Designing a nanobody against methylmalonyl-CoA epimerase

This site on methylmalonyl-CoA epimerase, from Bacteria candidate phyla, mixes nonpolar side chains with arginines, histidines and acidic residues. A binder must cover the greasy surfaces without stranding or repelling the charges beside them. All structures and binding effects described here were computed, not measured.

Target sequence: MKLHHVGIAVQDMERALAPFRMLGLQESERGTMDNLAISMVQAGESRLEFLQPLGQGPVQRFLERRGAGIHHLAFATPDIEAALDRLKQQGAELIDKRPHRGFGGHLVAFIHPRSFAGLLVELVEVKQEGGSAIESETET

Starting nanobody: EVQLVESGGGLVQTGDSLRLSCAASGSLFRIYPAAWFRQAPGKQRELVARVEVDGSTEYADFAKVRFTISRDTAKQTVYLQMSSLRPEDTAVYYCAVETDMRYYWGQGTQVTVSS

Computed backbone of the complex, before any changes:
Amino acid sequence: MKLHHVGIAVQDMERALAPFRMLGLQESERGTMDNLAISMVQAGESRLEFLQPLGQGPVQRFLERRGAGIHHLAFATPDIEAALDRLKQQGAELIDKRPHRGFGGHLVAFIHPRSFAGLLVELVEVKQEGGSAIESETET
Amino acid sequence: EVQLVESGGGLVQTGDSLRLSCAASGSLFRIYPAAWFRQAPGKQRELVARVEVDGSTEYADFAKVRFTISRDTAKQTVYLQMSSLRPEDTAVYYCAVETDMRYYWGQGTQVTVSS
Repeated sequence: MKLHHVGIAVQDMERALAPFRMLGLQESERGTMDNLAISMVQAGESRLEFLQPLGQGPVQRFLERRGAGIHHLAFATPDIEAALDRLKQQGAELIDKRPHRGFGGHLVAFIHPRSFAGLLVELVEVKQEGGSAIESETET
Repeated sequence: EVQLVESGGGLVQTGDSLRLSCAASGSLFRIYPAAWFRQAPGKQRELVARVEVDGSTEYADFAKVRFTISRDTAKQTVYLQMSSLRPEDTAVYYCAVETDMRYYWGQGTQVTVSS
């Protein structure tokens, strides 16, 4: 599996994005989902996913207790159902037993942090196609 | 997969008591906090009470004296005992499980308190 993105909780999207523009990193996608403002910044073959809560919710509670910072790690898989089945058989504690559509339309699922040394881990389904497999589904 | 089903709502009079129940399915109930929220007509949904996995509780100011949240882990159920109900408590009451990324919600149960 490859690292697909790093999810980062932030209080203010534009203040968070500005330093990365100084590094020459550019926003590739922006939107809202689940009461979060979301921005993706391309960083080589991976991405930074910035999450700004738009109201009360778990990401807002994260900010209140931990401050801005890394919220989760996401790994790309060609077959998320098979990956979840394998993780379950190996004793991982799944938050999502079945995948659902996440930001950008990819199938996603979260695994409980207890199974990954306290890290919140996400699986993202990315079908492998020639060349740029990670982004192929978002270019329709 | 988590499903939450609220029950116990209805029409009552000022001063009455009601007990709301929320039955949960799936494993998330045992590992995440549960909560009750309410939404009155024309208002934003607001926290009523939260119960952590360890049993510790948090209440909104309006609920602190009159309402009690509790959980029964064996039955996978969270309760809201409401006492001394007032017309301003009229709302749809929602059960929730709070994970790291989002809430999982029930469909809600209506509570209407007549004067």

Residues are numbered sequentially along each chain, not by an antibody scheme, and substitutions always refer to the binder. Initially, the binder's CDR1 lay against target E93, I95 and H112, while CDR2 faced the helical R61. CDR3 touched that helix, the strand residues L51, H71 and F110, and the loop residues D96 and L120. Each variant was built on the running best and compared with it.

1. R102->Y/Y103->E, in CDR3, reduced predicted binding. Binder R102 had grazed target P58 and H100, and Y103 had rested on target G57 and P58. The variant could not be placed reliably. Losing either the positive charge or the ring over proline may have mattered.

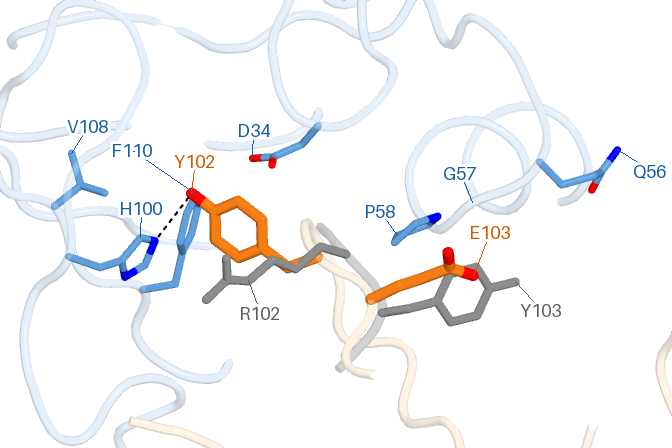
R102->Y/Y103->E near target G57, P58 and H100, with old side chains gray, new ones orange and target residues blue. These views use one predicted model apiece and draw its polar contacts as dashes; the text counts only contacts that most of the models share.

2. With L28->R/R50->Y, predicted affinity fell sharply. In CDR1, L28 had packed against target I95, a nonpolar partner ill suited to arginine. In CDR2, R50 had touched target R61 despite their like charges. No dependable pose emerged to separate the effects.

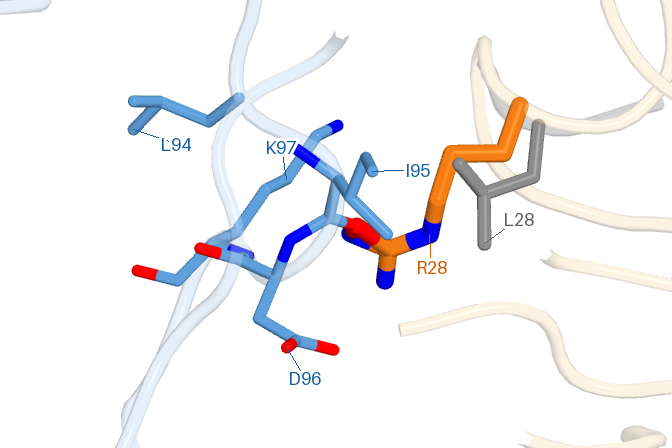
L28->R beside target L94, I95, D96 and K97.

3. D100->M, in CDR3, left predicted binding essentially unchanged. Methionine kept the backbone hydrogen bond to target H71 and the packing on L120, and added packing on F62 and H71. Other contacts appeared, but binder Y32 lost target H112. A negative charge seemed dispensable here, and the substitution was not kept.

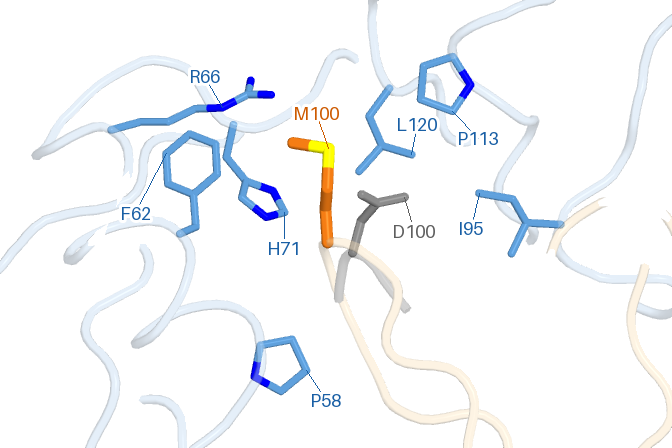
D100->M among target F62, H71 and L120.

4. For R102->E, the predicted effect was strongly negative. The arginine had only brushed target P58 and H100, yet reversing its charge left no trustworthy pose. Repulsion from the nearby target D34 and D96 is a plausible cause.

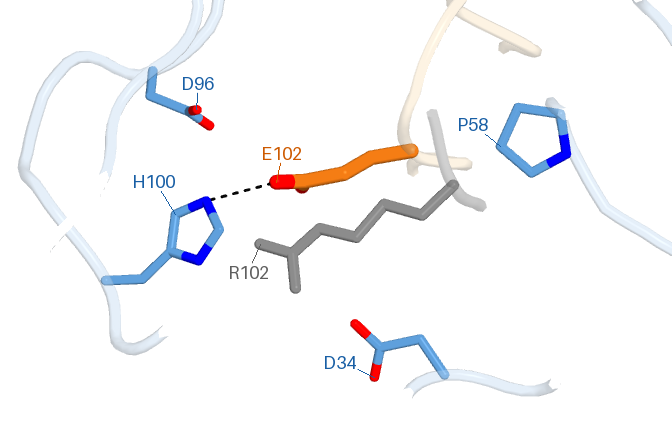
R102->E near target D34, P58, D96 and H100.

5. The CDR1 variant L28->I/I31->V was expected to be a weaker binder. L28 had covered target I95, and I31 had met target E93 and H112. The new pose was uncertain, but both replacements branch close to the backbone and valine is shorter, so the fit may have suffered.

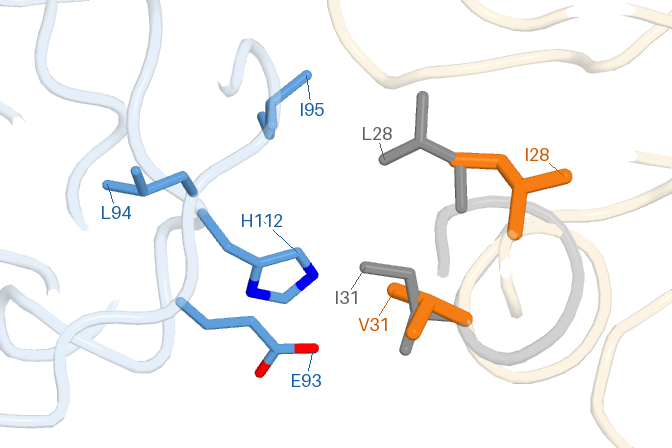
L28->I/I31->V laid onto the earlier design's pose, beside target E93, I95 and H112.

6. I31->L/D54->S/E58->S improved predicted binding and became the running best. Leucine kept isoleucine's contacts with target E93 and H112. In CDR2, neither serine held a steady contact, and of the old residues only E58 had grazed target R61. Meanwhile, binder T99 packed on target I95, Y104 hydrogen-bonded to that residue's backbone, and R102 formed a salt bridge with target D96. Leucine's shape may have let CDR3 settle differently, but no substitution could be credited alone.

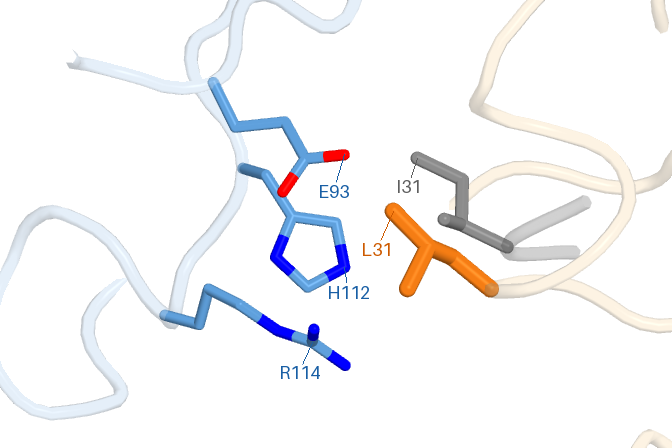
I31->L beside target E93, H112 and R114.

7. Predicted affinity fell steeply with D100->F/Y103->N, and the modelled complex was unreliable. A rigid ring may have crowded the space by target H71 and L120 where flexible methionine had fitted. Equally, asparagine could hardly have matched tyrosine's broad cover of target G57 and P58.

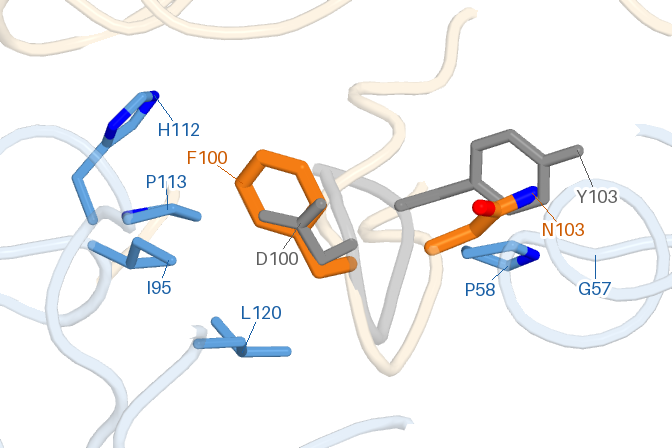
D100->F/Y103->N near target G57, P58, P113 and L120.

8. D100->E raised predicted affinity and was carried forward. Glutamate retained the backbone hydrogen bond to target H71 and the packing on L120, and also reached P113. The three CDR3 contacts gained in variant 6 disappeared, although binder Y104 now packed on target I95. The extra methylene probably helped, but length alone was not the explanation, since methionine had brought no predicted gain.

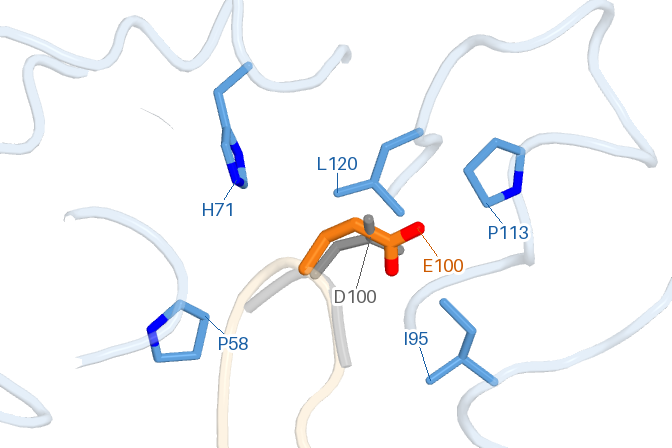
D100->E among target H71, P113 and L120.

9. E98->P/Y103->F/Y104->D greatly reduced predicted binding, with no convincing pose. In CDR3, E98 had formed a salt bridge with target R61, which proline could not. Binder Y104 had packed on target I95 and hydrogen-bonded to D96, where aspartate would face a like charge. Y103 lost only its hydroxyl, though its share was unknown.

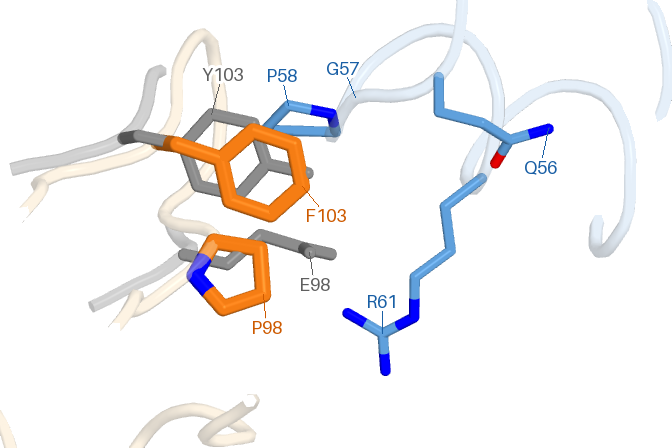
E98->P/Y103->F near target G57, P58 and R61.

10. After L28->V/R30->N, predicted binding was about the same, and the running best stood. Valine still packed on target I95 and also touched E93, while asparagine gave up arginine's faint contact with E93. Binder L31 and R102 lost packing on target E93 and H100, respectively. A smaller aliphatic residue thus appeared tolerable at position 28.

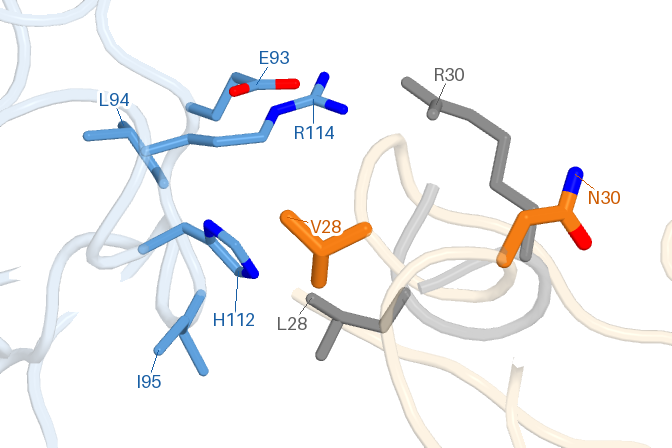
L28->V/R30->N near target E93, I95 and R114.

11. L31->I/R50->S/T99->V was expected to be a much weaker binder, and its position on the target was unresolved. Serine was probably too short to keep R50's packing on target R61, and valine removed a hydroxyl from a CDR3 residue that skimmed target P58 and I95. Isoleucine had been accommodated at position 31 initially, so that reversion seemed an incomplete explanation.

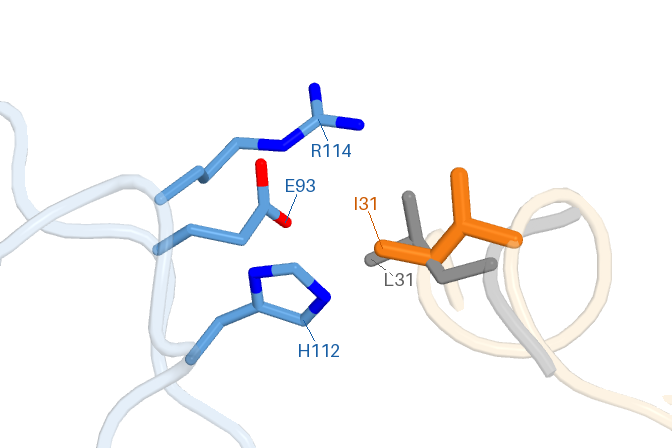
L31->I laid onto the earlier design's pose, near target E93, H112 and R114.

12. The predicted effect of Y32->V/R50->D/R102->N was negative. Aspartate turned the like-charge pairing with target R61 into a salt bridge, and binder E52 gained another with target R65. However, valine lost Y32's packing on target I95 and scarcely reached H112, while asparagine lost R102's hydrogen bond and packing with target H100. Binder E100 also left target P113. These losses apparently outweighed the gains.

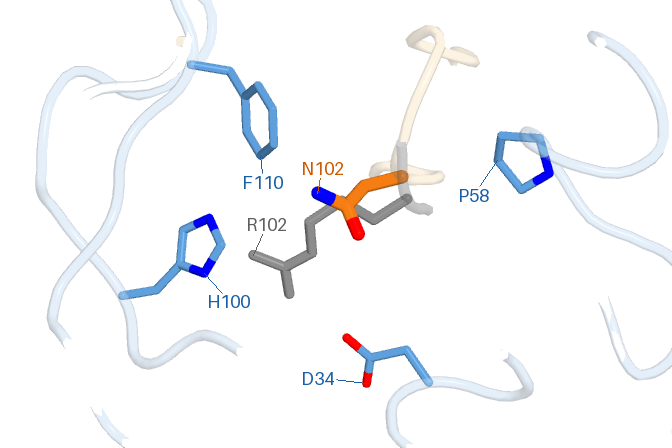
R102->N near target D34, P58, H100 and F110.

13. With R30->S/A34->V, in CDR1, predicted affinity rose, giving a new running best. R30 had only grazed target E93, and neither new side chain touched the target steadily. The contacts did not explain the result, although valine might have supported the loop from within.

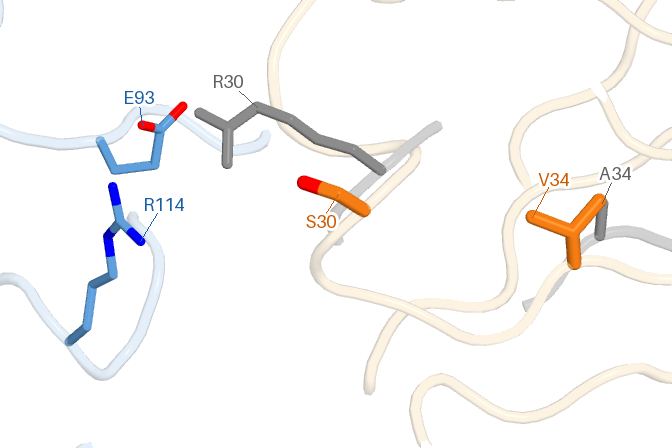
R30->S/A34->V with target E93 and R114.

14. S27->P/L28->I/R50->Y lowered predicted affinity. Isoleucine still packed on target I95, and tyrosine both packed against and hydrogen-bonded to target R61. But proline removed S27's hydrogen bond to target E93, and binder L31 lost contact with that glutamate too. A loosened CDR1 was one possible cause.

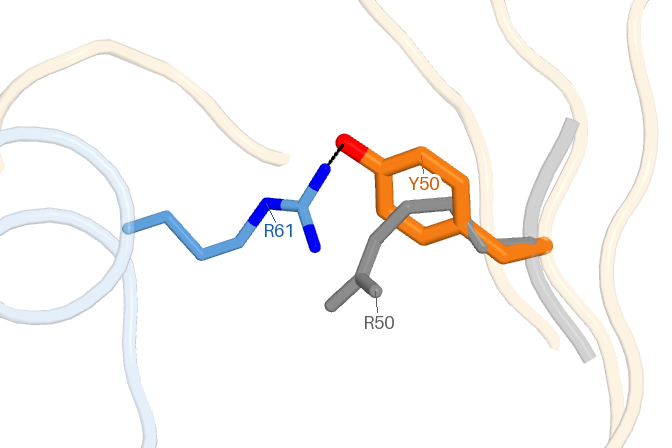
R50->Y beside target R61.

15. For S30->R/T57->A/E100->P, predicted binding was greatly reduced. Binder positions 30 and 57 made no steady contact before or after. Proline kept the backbone hydrogen bond to target H71 and the packing on L120 but no longer reached P113. Binder M101 gained target H72, while S27 and L31 both lost target E93. Proline may have constrained CDR3, though the restored arginine could also have disturbed CDR1.

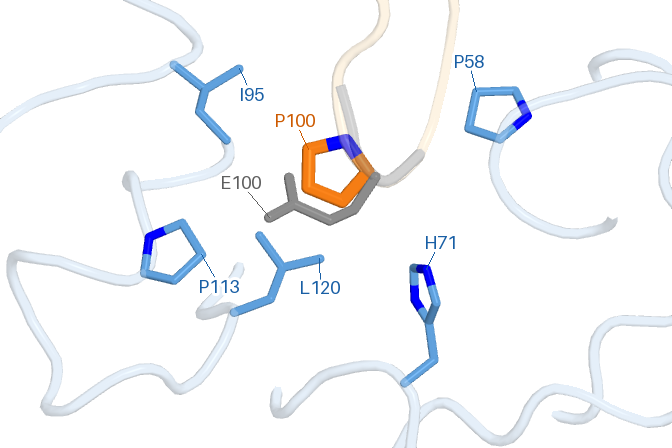
E100->P among target H71, P113 and L120.

The best design overall was variant 13, which carried R30->S/I31->L/A34->V/D54->S/E58->S/D100->E. It was expected to be a much stronger binder than the start, although its modelled interface was only moderately certain.

Final nanobody: EVQLVESGGGLVQTGDSLRLSCAASGSLFSLYPVAWFRQAPGKQRELVARVEVSGSTSYADFAKVRFTISRDTAKQTVYLQMSSLRPEDTAVYYCAVETEMRYYWGQGTQVTVSS

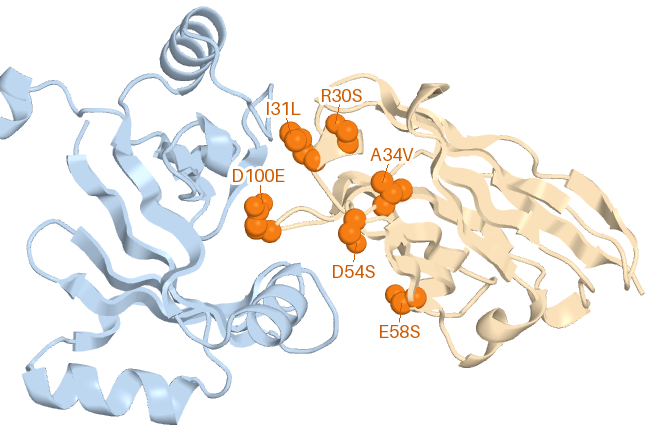
The whole final complex, with the target pale blue, the binder pale orange and side chains differing from the start as orange spheres.

The predictions favored an interface carried by CDR3 and supported by CDR1. The clearest preferences, each tested alone, were glutamate over aspartate at binder position 100, beside target H71, P113 and L120, and arginine over glutamate at 102, beside target H100. The best model also placed binder E52 and E98 against target R61, M101 on target L51 and F110, and tyrosines at 103 and 104 on target P58 and I95/D96, respectively. In CDR1, it had a hydrogen-bond donor at 27 for target E93, an aliphatic residue at 28 for I95, and leucine at 31 and tyrosine at 32 around H112.

Mostly on the evidence of combined substitutions, the predictions argued against prolines at binder positions 27, 98 and 100, acids at 102 to 104, arginine at 28, and replacing the tyrosine rings with small side chains. They also favored leaving binder R50 in place: despite its like charge with target R61, every variant that replaced it had lower predicted affinity, though none changed it alone.